User: How does this 83-residue minibinder sit on its target, methylated-DNA--[protein]-cysteine S-methyltransferase?

Target: MSTNPDFFDRVYQVVEAIPHGRVTTYGHIARHLGLASSARTVGWALGSAGASHLPCHRVVNRFGALTGRMKFRTPFAMEESLRSEGVTFLDDGTVDLSLHLWDPGEPDG

Starting design: QEEELSEDEREIRWDIQIAIREIETFFRNYGSWTPEEIRRFKRYMANYFRHFEKWVEENNASDEVKRWLRILEEKLKELMRVQ

Expert: It presents two helices and the loop between them. On helix 1, D8 and E11 pair with target R62, and W14 lies against target Y26, A39, R40 and G43. The loop's W33 meets target P75 and F76, while aromatic residues of helix 2 gather around target F63.

Every structure and binding outcome here is computed, not measured. Each round is compared with the baseline, the best design so far.

User: What do the binder substitutions E2D and R40V do?

Expert: They rank worse. Position 2 makes no lasting contact either way. On helix 2, V40 still touches target F76 but cannot keep arginine's salt bridge to target E79, a likely cost.

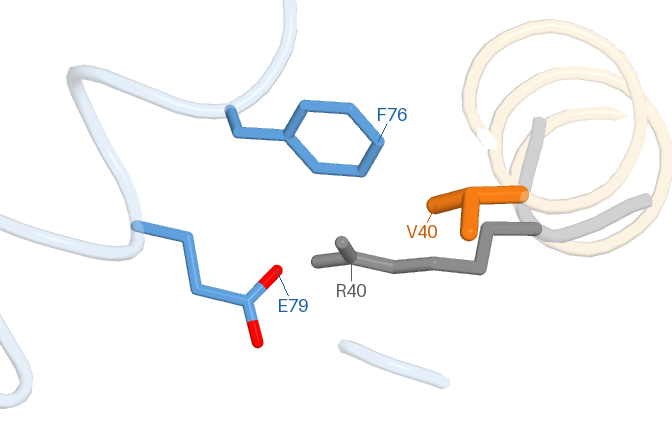
Binder R40V beside target F76 and E79, with the old side chain gray, the new one orange and target residues blue. These views use one predicted model apiece and draw its polar contacts as dashes; the text follows the consensus of the predictions, so the two can differ.

User: And E11W with F41V?

Expert: These are predicted to diminish binding sharply. W11 reaches target Y26, G27 and A30 but gives up the salt bridge to target R62. On helix 2, the smaller V41 leaves target M70 for P75 and F76. Either change could be responsible.

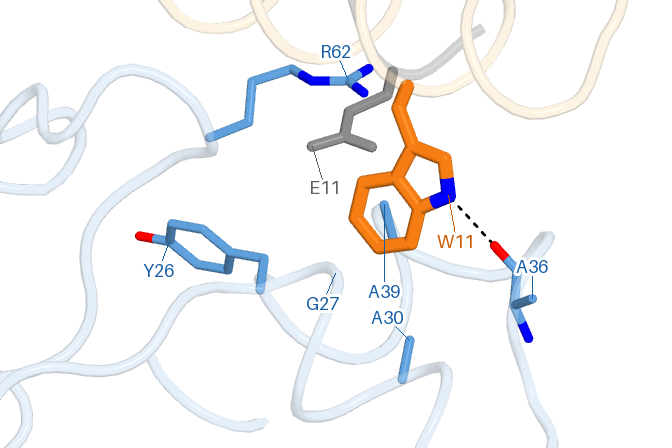
E11W with target Y26, G27, A30, A39 and R62.

User: What about E22W and W33L?

Expert: They are expected to hurt. On helix 1, E22 pairs with target R69 and touches target M70, whereas W22 rests only on target T67. The smaller L33 loses the loop's hold on target P75 and F76.

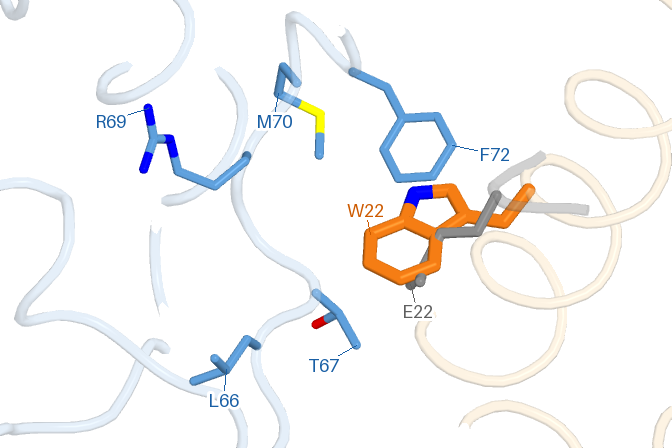
E22W near target T67, R69 and M70.

User: How do E11I and I12F fare?

Expert: They rank far worse. F12 touches target F63 as isoleucine does. I11 cannot pair with target R62, and binder D8 also loses its bridge there. A new bridge from binder D15 apparently fails to compensate.

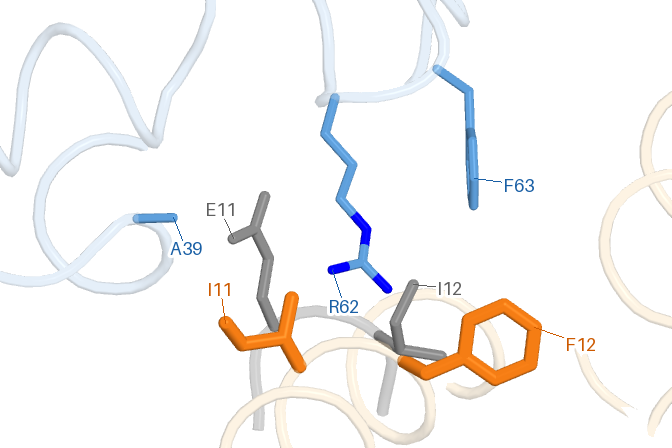
E11I and I12F with target A39, R62 and F63.

User: What happens with E11D and R40Y?

Expert: Predicted binding diminishes. D11 keeps the charge but only grazes target A39, perhaps being too short to bridge to target R62. Binder Y40 stays on target F76, with a hydrogen bond replacing the salt bridge to target E79.

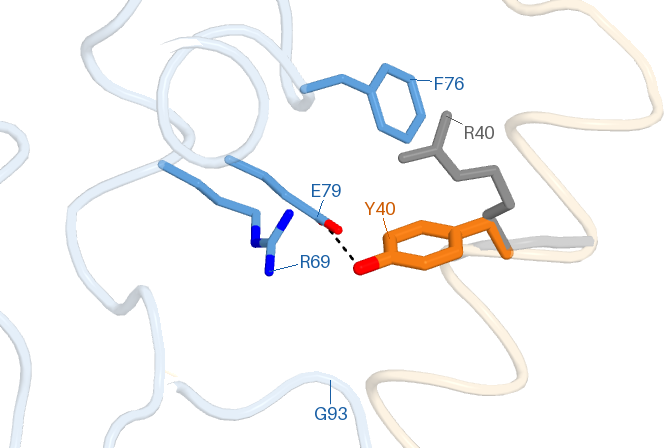
Binder R40Y beside target F76 and E79.

User: And W14E with T25V?

Expert: The pair ranks worse. Tryptophan's broad ring spans target Y26, A39, R40 and G43, while glutamate touches only that arginine. Farther along helix 1, V25 loses threonine's contact with target M70. Reduced packing is a plausible cause.

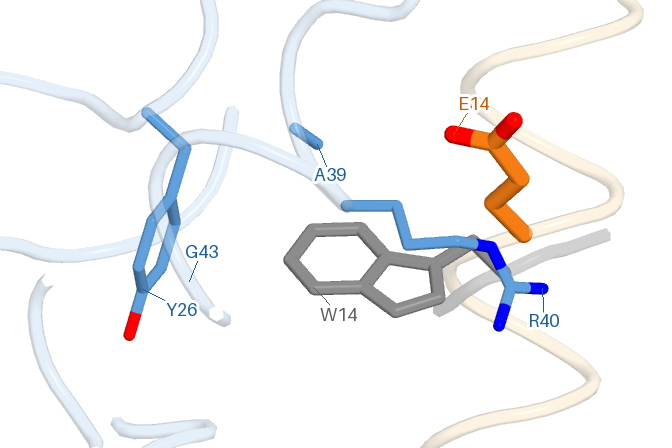
W14E with target Y26, A39, R40 and G43.

User: What do E22Y and R40F do?

Expert: They are expected to hurt badly, and no reliable bound arrangement emerges. The aromatic rings remove the charges that pair with target R69 and E79, which may contribute.

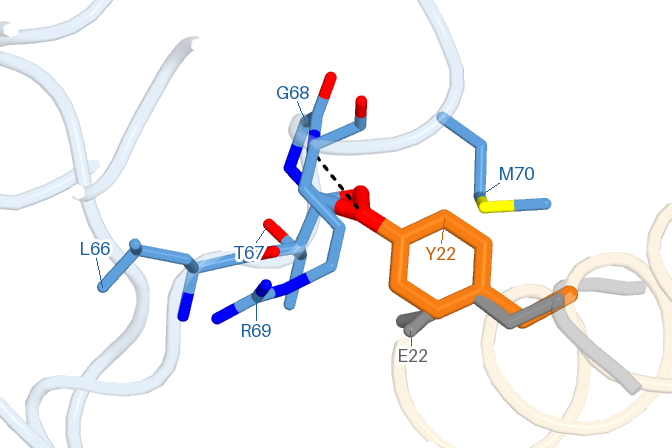
E22Y near target T67, R69 and M70.

User: How about E11R and Y44F?

Expert: This variant ranks far worse and cannot be placed with confidence. R11 would put a positive charge near target R62, suggesting repulsion. Y44, which lies against target R69 from helix 2, loses its hydroxyl, with unknown effect.

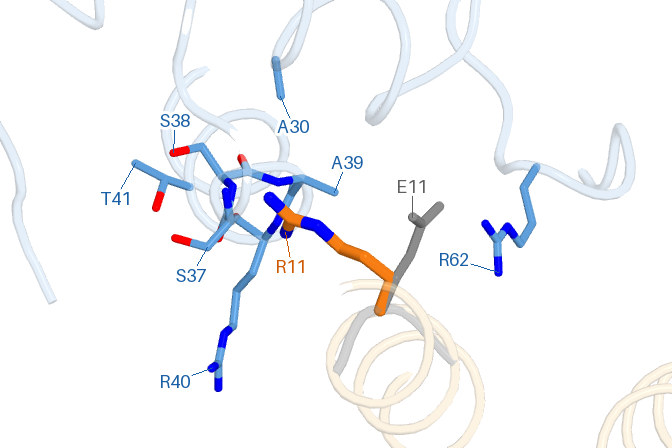
E11R overlaid on the baseline's pose, near target A39 and R62.

User: And E11I with W55E?

Expert: They are predicted to diminish binding. I11 touches target A39 and R62 without a salt bridge. On helix 2, E55 stays against target F63 and forms its own bridge to target R62, apparently not enough to offset the losses, which include binder I12's contact with that phenylalanine.

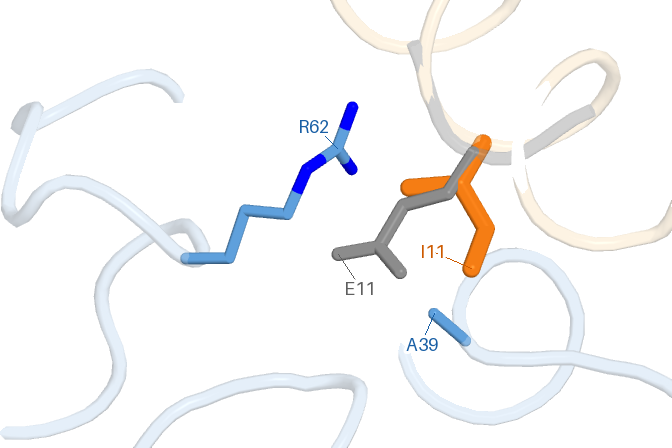
E11I beside target A39 and R62.

User: What comes of D15I and N47G?

Expert: They are predicted to boost binding, and both enter the baseline. On helix 1, I15 trades a hydrogen bond to target N61 for packing against target N61 and F63. On helix 2, G47 nearly lets go of target D92, while binder R43 gains a hydrogen bond to target D91's backbone. Nonpolar packing or a small repositioning might help, but neither substitution can be credited alone.

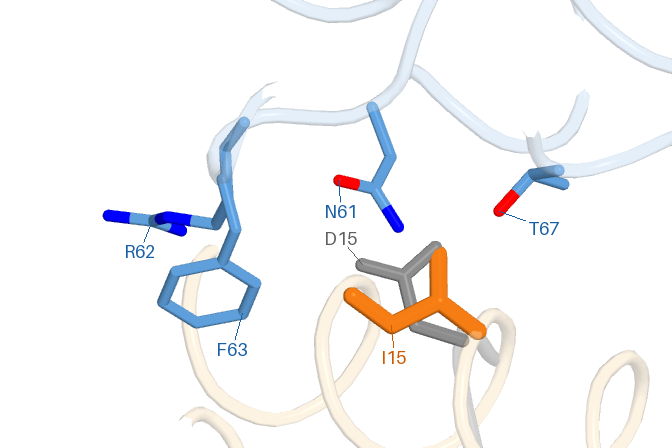
D15I with target N61, R62 and F63.

User: What about E22N and Y44D?

Expert: They rank better, and both are carried forward. N22 moves a backbone hydrogen bond from target G68 to T67 and keeps touching target M70. D44 gives up tyrosine's packing and hydrogen bond to target E79 for a salt bridge with target R69. The new pairings may outweigh having an aspartate close to that glutamate.

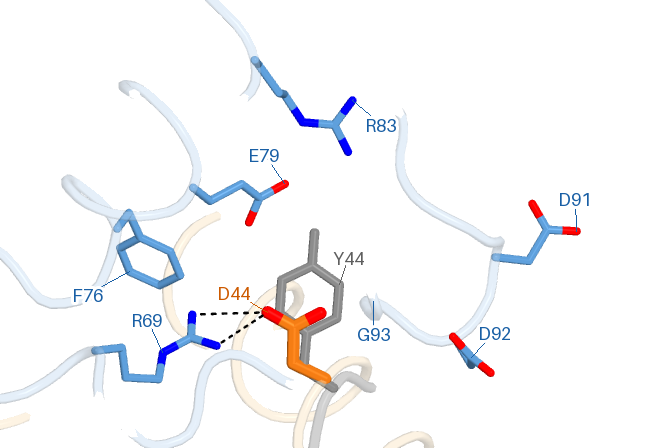
Y44D with target R69, E79, D92 and G93.

User: And N22Y with F41V?

Expert: Predicted binding diminishes greatly, leaving no trustworthy placement. Tyrosine may be too bulky where N22 bonds to target T67's backbone, and valine too small to replace F41 against target R69 and M70.

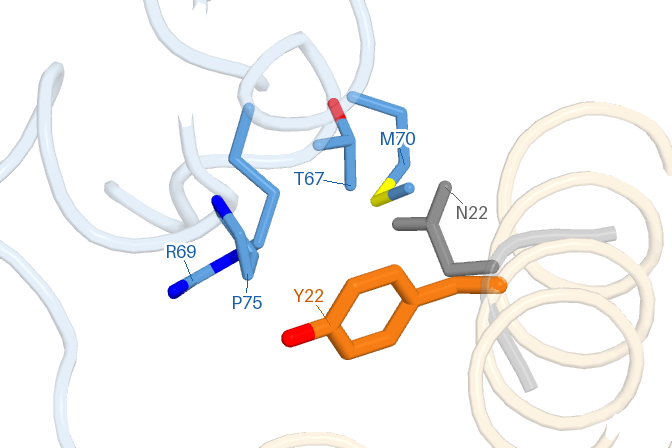
N22Y near target T67, R69 and M70.

User: How do E7Q and A19Y fare?

Expert: They rank far worse. On helix 1, position 7 only skims the target either way. A19 brushes target T67, whereas Y19 presses against it and hydrogen-bonds to target N61. Meanwhile, binder Y48 loses its packing and backbone hydrogen bond with target L66, so the added ring may crowd it.

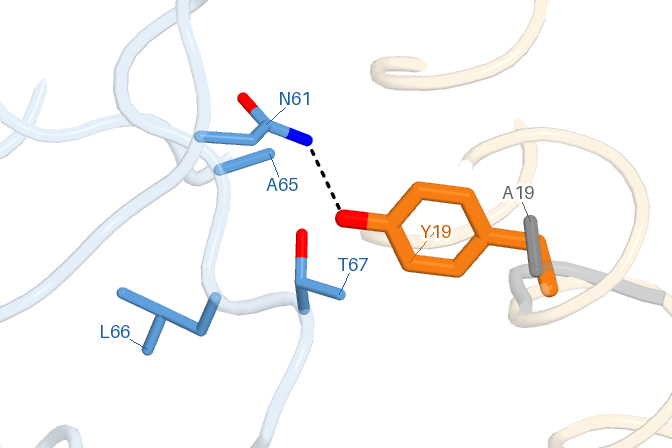
A19Y with target N61, L66 and T67.

User: What do F41L and D44P do?

Expert: They are expected to hurt. L41 shifts from target R69 and M70 to P75 and F76. P44 touches target R69 without the salt bridge, and proline may also distort helix 2. Binder W33 loses contact with target M70 and F76.

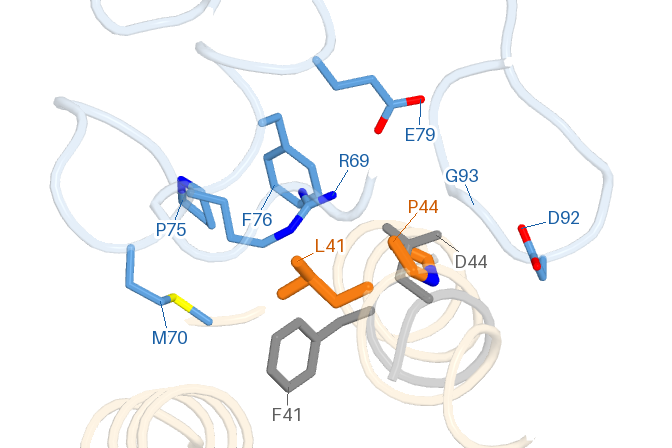
F41L and D44P with target R69, M70, P75 and F76.

User: And E7K with D44K?

Expert: These rank far worse, with no dependable model of the complex. E7 only grazes target S38, while D44 pairs with target R69, so repulsion from K44 is the likelier cause, though both charge reversals could matter.

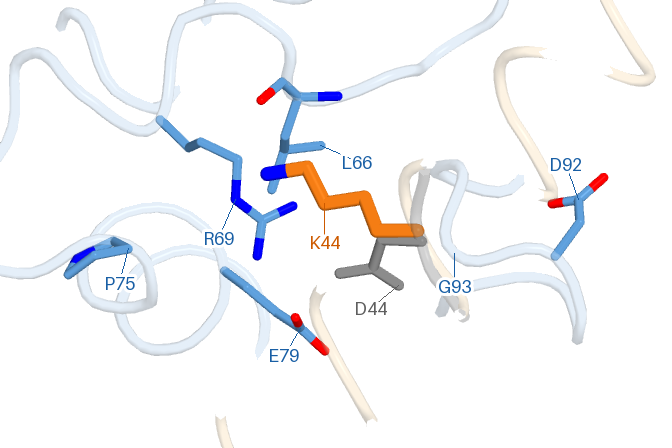
D44K overlaid on the baseline's pose, near target R69 and E79.

User: What happens with I15K and F52A?

Expert: They are predicted to diminish binding severely, and the binder's position becomes uncertain. Lysine brings positive charge where I15 lies against target N61 and R62. Alanine removes a helix 2 ring from target F63. Both are plausible costs.

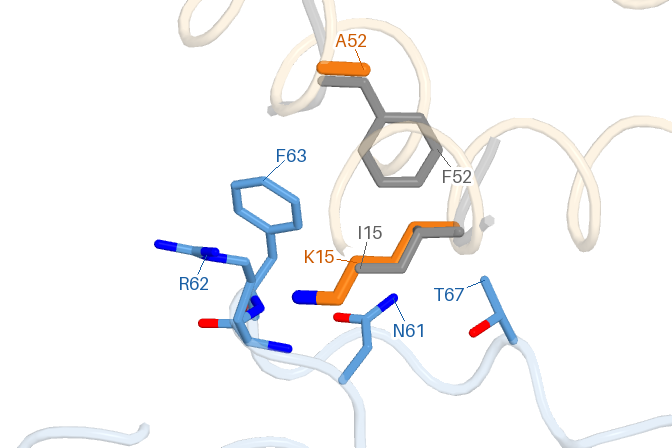
I15K and F52A overlaid on the baseline's pose, near target N61, R62 and F63.

User: How about I15D and D44Y?

Expert: The ranking is about level, so the baseline stays. D15 keeps contact with target N61 but not R62. Y44 exchanges the salt bridge for packing against target R69, F76, E79 and G93, plus a hydrogen bond to that glutamate. Both restore starting residues, suggesting that N22 and G47 together can sustain the predicted gain.

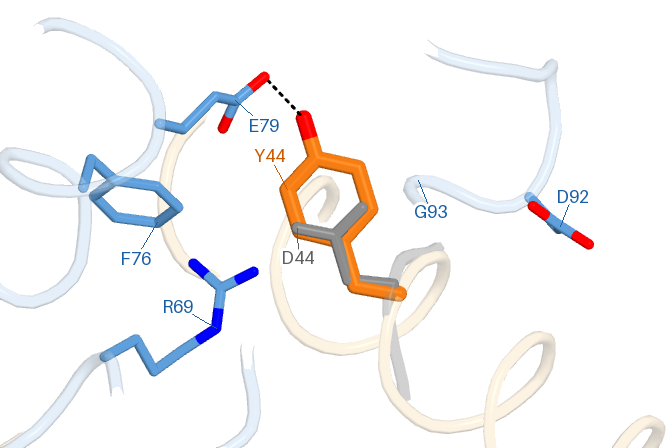
D44Y with target R69, F76, E79 and G93.

User: And I12Y with Y48Q?

Expert: They are expected to hurt. Y12 retains target R62 but loses target F63. On helix 2, Y48 lies against target A65, L66, T67 and T94 and hydrogen-bonds to target R69 and the L66 backbone. Q48 merely touches target F63 and A65, probably filling that site less well.

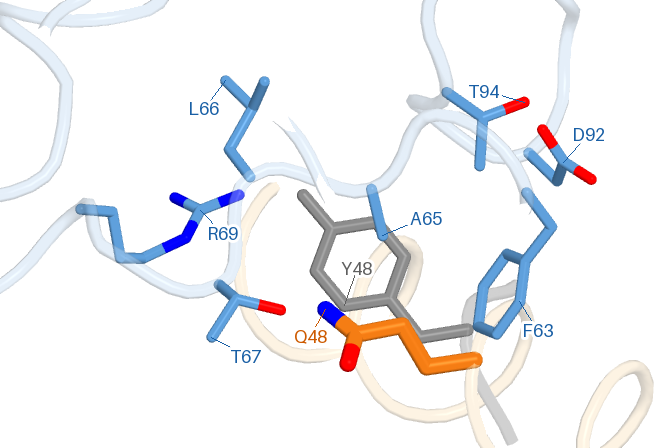
Y48Q with target F63, A65, L66, T67, R69 and T94.

User: Which design ranks best overall?

Expert: The one carrying D15I, E22N, Y44D and N47G, which ranks far better than the start and has a confidently predicted interface.

Its sequence: QEEELSEDEREIRWIIQIAIRNIETFFRNYGSWTPEEIRRFKRDMAGYFRHFEKWVEENNASDEVKRWLRILEEKLKELMRVQ

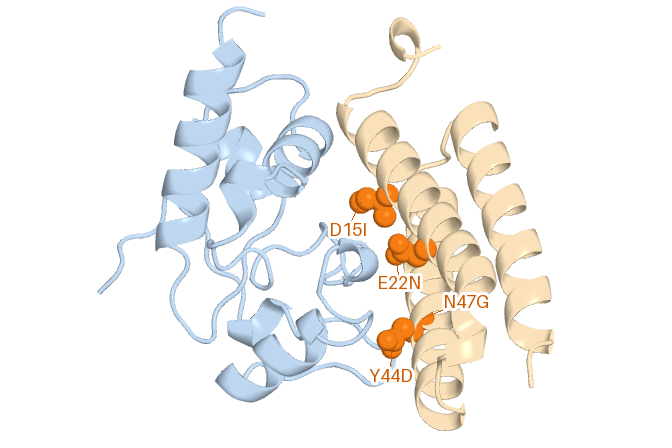
The final complex, with the target pale blue, the binder pale orange and side chains that differ from the start as orange spheres.

User: What does this target want from a binder?

Expert: The predictions favor acids facing target R62, especially a full-length glutamate at binder position 11, and arginine at binder position 40 facing target E79. They also favor broad hydrophobic side chains: W14 on the patch around target Y26, W33 and F41 around target M70, Y48 along target A65 to T67, and I12, F52 and W55 around target F63.

The best design has a small polar asparagine at binder position 22 and glycine at 47, though glycine's own contacts explain little. Binder positions 15 and 44 allow a choice, with I15 plus D44 ranking about the same as D15 plus Y44.

The predictions disfavor positive charge at binder positions 11, 15 and 44, bulky rings at 19 and 22, proline at 44, and shrinking the hydrophobic side chains named above. Because the substitutions come in pairs, each single-position preference remains an inference.